The target was glutathione peroxidase from a Bacteroidota bacterium.

Target sequence: MKILFIFLYLIFSINSLAQDPGEENSIYRFSVMDVQGNEFDFSCLEGEKILIVNTASKYMFTPQLNDLQELYERYKDRNFIIIAFPANDFFNREPKGNEKIAQRYYKKYKISFPIMSKISVKGDNIHPIYDFLTHKSKNGNIDAEVKWNFHKYLIDRNGYVFKSLNPGTKPFDPEIVEWIEEN

Starting minibinder: EDFDDFDLSDVQSVDQLASNLKDLRELVNEDPNVDKDDVREELEAFLSELTREQLKELADLAKEQGLTDIFHRLFGESPDDVVEFFLERLKKR

Predicted starting complex, target first:
């Protein structure tokens, strides 16, 4: 009696939960913690072009943070947003906790785009959203490991990973700016 | 004005630091927009934060793992010579 109901439930659940493969490949299924401890739901960004970037704020990285802020200010009203993930994976350049990170990014550097909680962006402790960004089996389009601080991922208006850009690609590179300006 | 927040208890092992040198080598080799002088300056800043023991161990690990070429490319020097430079600076401190 109990085994038969379990079987029927399992069969029914499989058929009912069949998902559109395109939706499983979308960043919109993710929710992460922001640097202030609030939940950030990526499905709220539907229709936006999204630049995802892993960041660090110590030593020489202030110029690229300033350029990202300028890019955001120029394009934020044109269906464009930047989402930054502070990461300490490369040479310990983001060593402090989220409270100090928020103070540095929001108050000291006057960044106005969303900053997420510090995560790991490679290796055995990679955060699920970066596991998604870096593996074609998860995102449907690209295999692209994070190479260093300021590695960039471009997400189209439907939430699909479109492109990976190496750390040396500057925020105002034509490849980024022309993409933002496309209709 | 911003003090150095570097803390040995917060630092990954020397093996993890050597792994980052491999990542840096690939970055310099594969990213045409990366300036070698900027990478050298970042590595110099990092090496200035290491202890005497970490510096000695890092040089040995870099040689064992075949990373001597990145030191030559960035500094024009061997790992031992680079480490000796930073060890001398620690003595004056």
């Amino acid at each position: 009696m109990k085994i038969l109901f379990i079987f029927l439930y399992l069969i029914f659940s499989i058929n009912s939960l069949a998902q559109d493969p395109g939706e499983e490949n979308s960043i919109y299924r993710f929710s992460v913690m922001d640097v202030q401890g609030n939940e950030f739901d990526f499905s709220c960004l539907e229709g936006e072009k999204i630049l995802i970037v892993n960041t660090a704020s110590k030593y020489m990285f202030t110029p690229q943070l300033n350029d990202l802020q300028e890019l955001y200010e120029r394009y934020k009203d044109r269906n464009f947003i930047i989402i930054a993930f502070p990461a300490n994976d490369f040479f310990n350049r983001e060593p402090k906790g989220n409270e100090k990170i928020a103070q540095r990014y929001y108050k000291k550097y006057k960044i106005s785009f969303p900053i997420m909680s510090k995560i790991s962006v490679k290796g055995d402790n990679i955060h699920p959203i970066y596991d998604f960004l870096t593996h074609k089996s998860k995102n449907g389009n690209i295999d692209a490991e994070v190479k260093w601080n300021f590695h960039k991922y471009l997400i189209d208006r439907n939430g699909y990973v479109f492109k990976s850009l190496n750390p040396g690609t500057k925020p105002f590179d034509p490849e980024i700016v022309e993409w933002i300006e496309e209709n | 004005e911003d003090f150095d927040d570097f803390d040995l208890s917060d630092v990954q092992s020397v093996d993890q630091l050597a792994s980052n040198l491999k990542d840096l080598r690939e970055l310099v080799n594969e990213d045409p927009n990366v300036d070698k002088d900027d990478v050298r300056e970042e590595l110099e800043a990092f090496l200035s934060e290491l202890t005497r023991e970490q510096l000695k161990e890092l040089a040995d690990l870099a040689k064992e793992q075949g990373l001597t070429d990145i030191f030559h490319r960035l500094f024009g020097e061997s790992p031992d010579d680079v480490v000796e430079f930073f060890l001398e600076r620690l003595k004056k401190r």

All structures and outcomes here were computed rather than measured, with the effect of each sequence change inferred from a predicted complex.

The first candidate carried p.Ala45Glu, in the binder's second helix, and its predicted effect on binding was favorable. Ala45 had rested against the target's Tyr59, whereas the glutamate just grazed the target's Arg93. Further away, binder Asp7 and Asp10 gained salt bridges to target Lys118, and binder Asn20 settled against target Trp148. An acid near an arginine may have helped, though so faint a contact hardly explained the gain. This became the baseline.

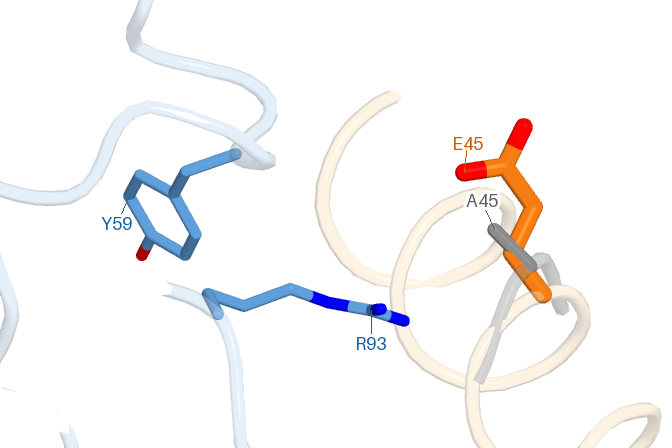
Close-up of p.Ala45Glu with target Tyr59 and Arg93, showing the old side chain in gray, the new one in orange and target residues in blue. In every panel, a dashed line is a polar contact in that particular model; the discussion ignores those that don't recur across predictions.

When p.Gln12Asn, p.Asp23Glu and p.Glu42Met were introduced together, the prediction was looser binding. In the binder's N-terminal loop, the shorter Asn12 nearly lost touch with target Asn92. In the first helix, Glu23 kept the salt bridge to target Lys122 but left Trp148. In the second, Met42 reached more of the target's hydrophobic surface, including Phe61, Phe91 and Trp148, but gave up a salt bridge to Arg93. The extra packing apparently did not cover the losses, and the baseline stayed.

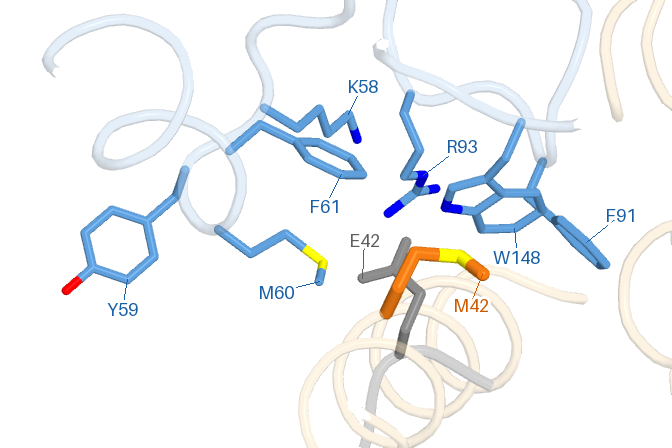
Close-up of p.Glu42Met with target residues including Met60, Phe61, Phe91, Arg93 and Trp148.

Combining p.Asp5Glu, p.Leu17Ile and p.Phe46Asn yielded a binder predicted to grip far less firmly than the baseline, in a shifted pose. Loop residue 5 traded its salt bridge with target Lys96 for a backbone hydrogen bond, while first-helix residue 17 still only brushed target Phe91. Asn46, in the second helix, lay against Phe91 as the phenylalanine had. A polar amide on that greasy ring was a plausible cost, but it was never tested alone.

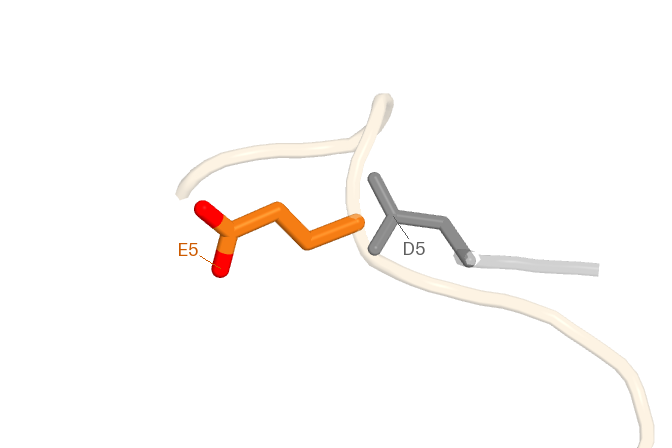
Close-up of p.Asp5Glu, with the old binder laid onto the new pose and no target residue near enough to draw.

For p.Asn20Phe alone, the computed effect on binding was strongly unfavorable. Asn20, in the binder's first helix, had hydrogen-bonded to the backbone of target Asp89 and Phe91 while nestling against Phe90, Phe91 and Trp148. With phenylalanine there, the binder could not be placed reliably. The aromatic surroundings might seem to invite another ring, but this spot probably needed a small amide to satisfy the target's backbone.

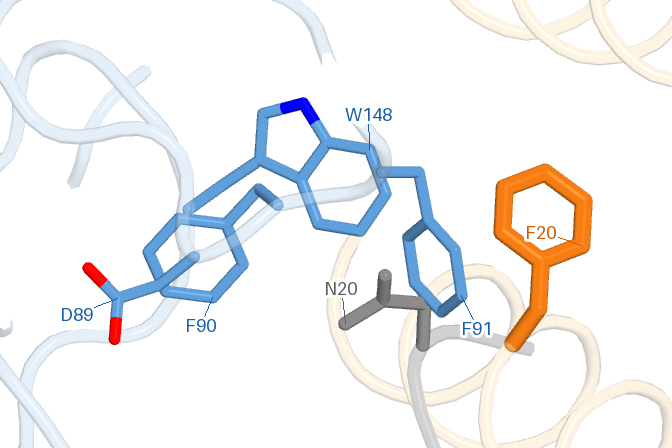
Close-up of p.Asn20Phe with target Asp89, Phe90, Phe91 and Trp148.

With p.Asn20Leu, p.Asn33Thr and p.Glu42Tyr, modelled binding was much looser, and no dependable pose emerged. Leucine is close to asparagine in size but cannot make its side-chain hydrogen bonds, which fitted the idea that position 20 needed polarity. However, the candidate also altered the loop residue lying against target Gly168 and removed the acid that paired with target Arg93, so the blame could not be divided.

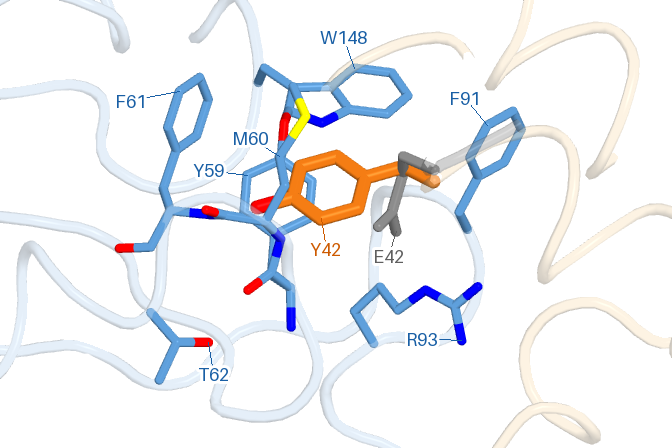
Close-up of p.Glu42Tyr, with the variant laid onto the earlier design's pose, near target residues including Met60, Phe61, Arg93 and Trp148.

The pair p.Asp7Ser and p.Asp23Glu gave a binder expected to hold the target less firmly. Ser7 lost the loop's salt bridge to target Lys118 and only skimmed Asn92, and binder Asp10 let go of Lys118 too. Glu23 preserved the aspartate's contacts with target Phe90, Lys122 and Trp148. The lost loop charge therefore looked the likelier cause, although the two mutations were not separated.

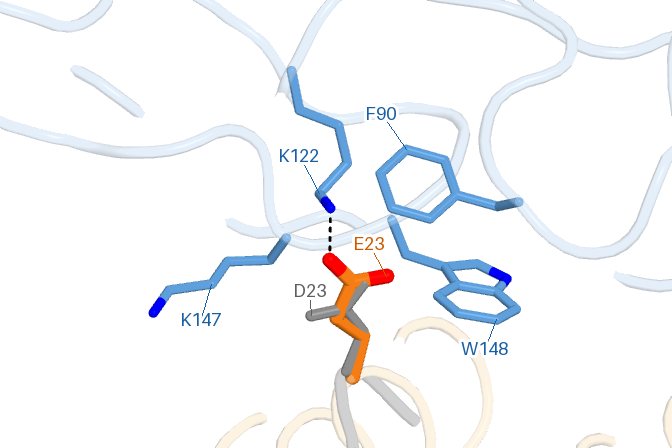
Close-up of p.Asp23Glu with target Phe90, Lys122, Lys147 and Trp148.

The mutations p.Glu1Ile and p.Val34Gly were together predicted to be unfavorable. Binder residue 1 had no lasting target contact in either form. Val34, in the loop between the first two helices, had lightly touched target Phe61 and Gly168, and glycine touched neither. The pose moved and both Lys118 salt bridges disappeared. Glycine may have loosened the loop, but the direct contacts explained little.

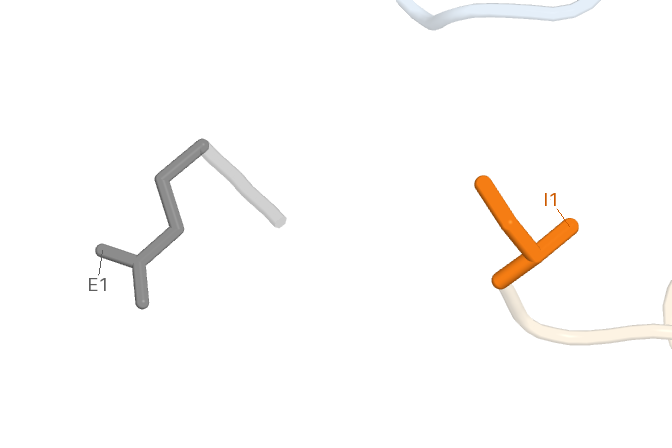
Close-up of p.Glu1Ile, with the old binder laid onto the new pose and no target residue near enough to draw.

Introducing p.Gln16Tyr and p.Asp23Phe into the first helix led to much looser predicted binding, with no trustworthy placement. Gln16 had made no stable contact, but Asp23 had paired with target Lys122 beside Phe90 and Trp148. Phenylalanine removed that charge and added bulk, which could account for the result, though the tyrosine may have contributed.

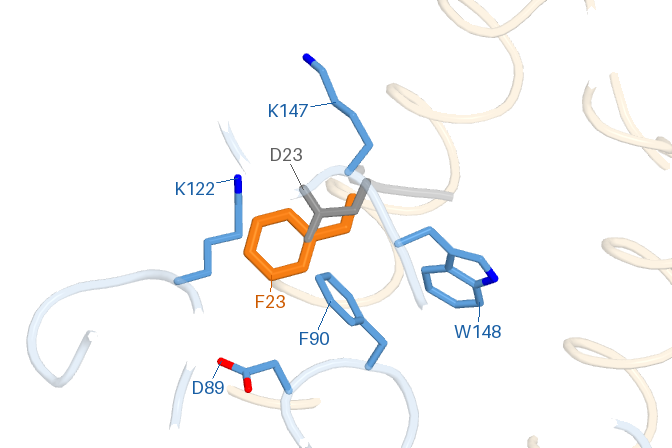
Close-up of p.Asp23Phe with target Asp89, Phe90, Lys122, Lys147 and Trp148.

On its own, p.Asp38Ser yielded a binder predicted to grip about as firmly as the baseline. Asp38, in the second helix, had scarcely reached target Met60, and serine made no regular contact, so the position seemed peripheral. The salt bridge from binder Asp7 to target Lys118 also vanished as other contacts formed, suggesting that this particular pairing was dispensable. The baseline was kept.

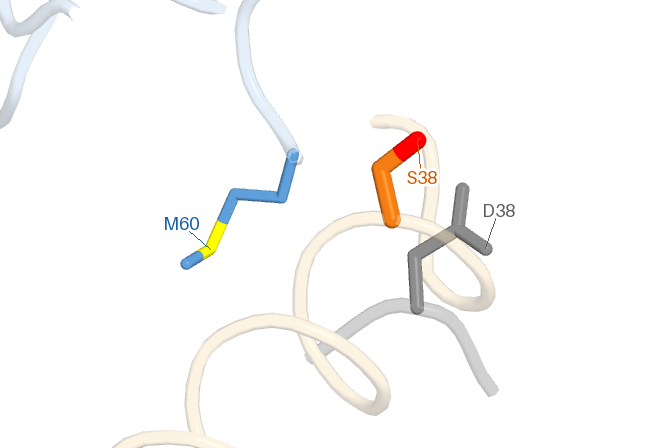
Close-up of p.Asp38Ser with target Met60.

For p.Asp7Ala, p.Asp31Tyr and p.Glu42Asp, the modelled effect on binding was unfavorable. Ala7 made no lasting contact. Tyr31, in the loop between the helices, leaned on target Lys147 and Asn166 but surrendered a hydrogen bond to the Gly168 backbone. The shorter Asp42 left target Met60 and Arg93 for Phe61 and a hydrogen bond to Trp148. The pose shifted and binder Leu24 came off target Phe91, so the new contacts may have come at the expense of central packing.

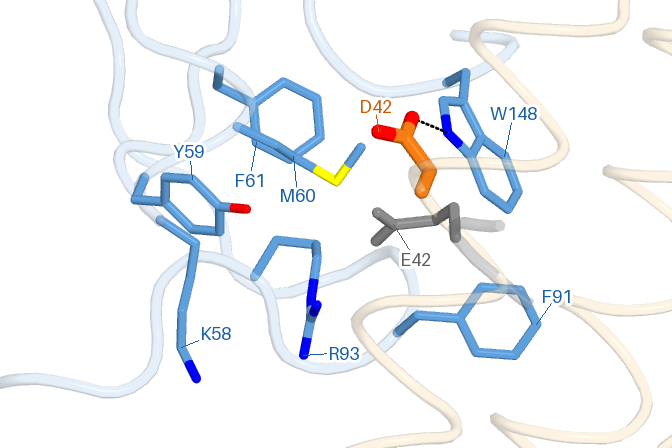
Close-up of p.Glu42Asp with target residues including Met60, Phe61, Arg93 and Trp148.

When p.Leu24Val and p.Glu42Trp went in, computed binding became far looser and the pose was uncertain. Leu24, in the first helix, had sat against target Phe91 and Trp148. Valine has less reach and suits a helix less well, while tryptophan at 42 put a large ring where an acid had met target Arg93. Either could have disrupted the fit.

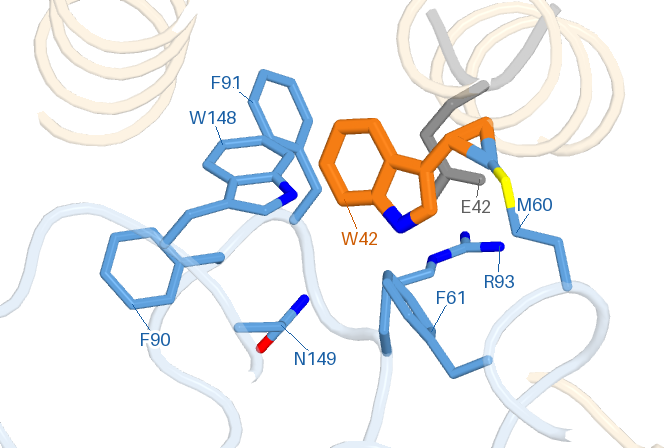
Close-up of p.Glu42Trp with target residues including Met60, Phe61, Phe91, Arg93 and Trp148.

Together, p.Asp23Ser and p.Asp38Gly produced a binder with a weaker predicted grip and a displaced pose. Ser23 hydrogen-bonded to target Lys122 but lost the salt bridge and the packing against Phe90 and Trp148. Binder Asn20 also lost its hydrogen bond to the Phe91 backbone. Since position 38 had tolerated serine, the change at 23 was the natural suspect, although Gly38 made no target contact and could have destabilized its helix.

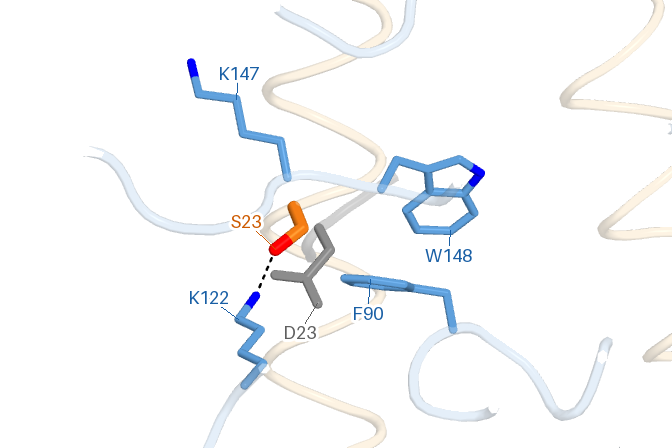
Close-up of p.Asp23Ser with target Phe90, Lys122, Lys147 and Trp148.

The combination of p.Ser13Lys, p.Gln16Lys and p.Phe46Val had a favorable predicted effect. Loop residue 13 stayed clear of the target, while Lys16 added a hydrogen bond from the first helix to the backbone of target Asn88. Val46 still lay against target Phe91, and binder Leu17 and Glu42 now packed on that ring too. A smaller hydrophobic residue may have let its neighbors close in, though no mutation could be credited individually. All three entered the new baseline.

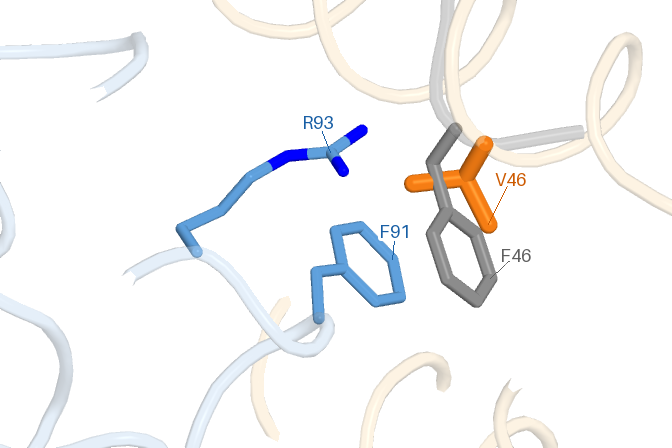
Close-up of p.Phe46Val with target Phe91 and Arg93.

With p.Lys16Asp, p.Glu26Pro and p.Val46Leu, the prediction was much looser binding and no credible pose. Aspartate could not donate the hydrogen bond that Lys16 had made to target Asn88, and leucine changed the shape facing target Phe91. Glu26 had no persistent target contact, but proline there probably distorted the first helix, which carried binder Asn20, Asp23 and Leu24.

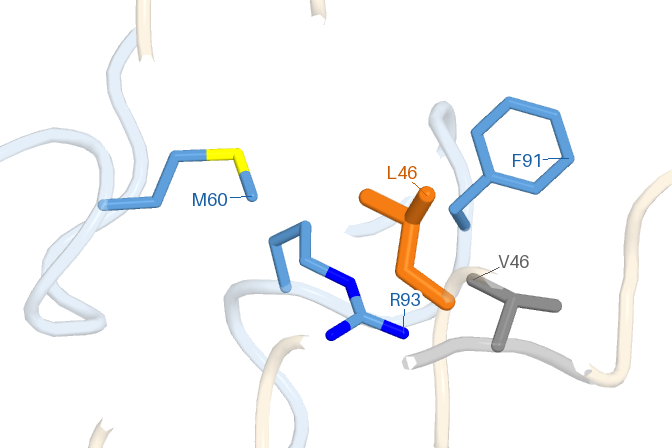
Close-up of p.Val46Leu with target Met60, Phe91 and Arg93.

The single mutation p.Asp23Lys yielded a binder expected to grip far less firmly. Lys23 remained against target Trp148 and found a salt bridge to Glu145, but abandoned Phe90 and Lys122. Binder Lys16 also lost its hydrogen bond to target Asn88. Placing a positive charge beside Lys122 most likely caused the damage, and the substitute salt bridge did not repair it.

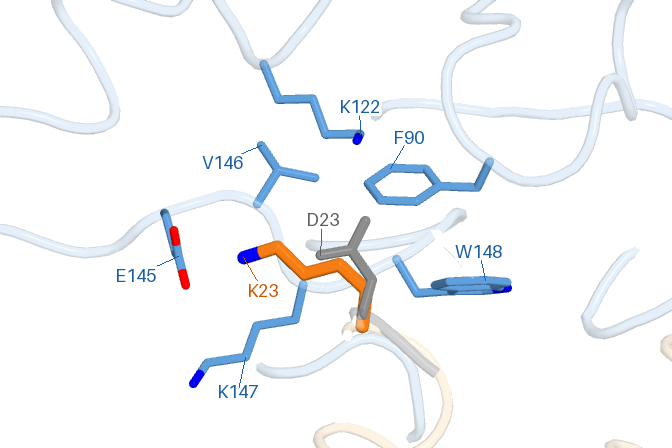
Close-up of p.Asp23Lys with target residues including Phe90, Lys122, Glu145 and Trp148.

For p.Lys16Gln, p.Glu45Ala and p.Val46Met, the computed effect was unfavorable. Gln16 only brushed target Asn88 and Asp89, losing the hydrogen bond. In this baseline, Glu45 had packed against and hydrogen-bonded to target Tyr59, and alanine did neither. Met46 kept the contact with target Phe91. Undoing two earlier mutations probably cost useful polar contacts, consistent with the earlier result for Glu45 alone.

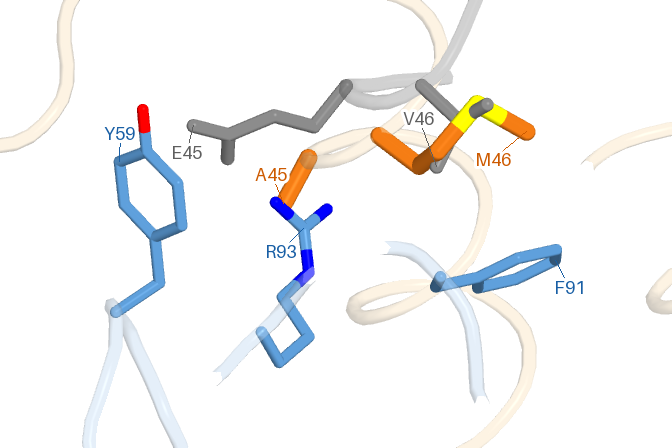
Close-up of p.Val46Met and p.Glu45Ala with target Tyr59, Phe91 and Arg93.

Introducing p.Ser9Ala and p.Asp23Glu gave tighter predicted binding. Ser9 had made no consistent contact, whereas Ala9 lay against target Pro95 and formed a backbone hydrogen bond to Asn92. Nearby, binder Asp7 and Asp10 gained salt bridges to target Lys96. Glu23 left target Phe90 but held on to Lys122 and Trp148. Because Glu23 had also appeared in two poorer candidates, a better-seated loop was a plausible explanation, though an unproven one. Both mutations were kept.

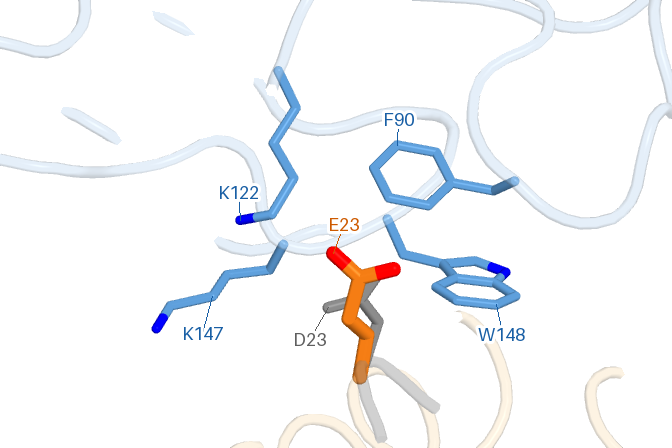
Close-up of p.Asp23Glu with target Phe90, Lys122, Lys147 and Trp148.

That candidate was the best overall, with a confidently modelled interface and far better predicted binding than the start. It carried p.Ser9Ala, p.Ser13Lys, p.Gln16Lys, p.Asp23Glu, p.Ala45Glu and p.Phe46Val.

Final sequence: EDFDDFDLADVQKVDKLASNLKELRELVNEDPNVDKDDVREELEEVLSELTREQLKELADLAKEQGLTDIFHRLFGESPDDVVEFFLERLKKR

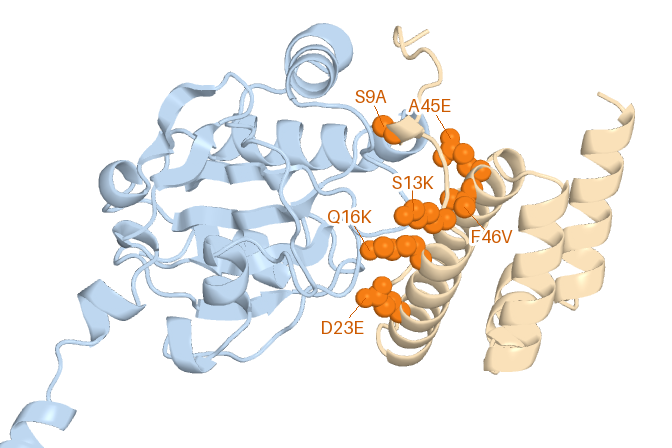
The whole final complex, with the target in pale blue, the binder in pale orange and side chains that differ from the start as orange spheres.

Overall, the predictions favored a hydrophobic center on the target's Phe91 and Trp148, supplied by binder leucines 17, 21, 24, 27 and 43 and by Val46. Within it, they favored asparagine at binder position 20 to hydrogen-bond to the target's backbone. Around it, they favored acids facing the target's basic residues: aspartate or glutamate at 23 for Lys122, glutamates at 45 and 49 for Arg93, and aspartates at 7 and 10 for Lys96. Glu42, which ended up hydrogen-bonded to target Trp148, outlasted every replacement, though none was tested alone. Ala9 and Lys16 likewise had support only from combinations.

The clearest things to avoid were a bulky hydrophobic residue at binder position 20 and a positive charge at 23. With less certainty, the predictions also disfavored aromatics at 23 or 42, shortening Leu24, a polar residue at 46 and proline in the first helix.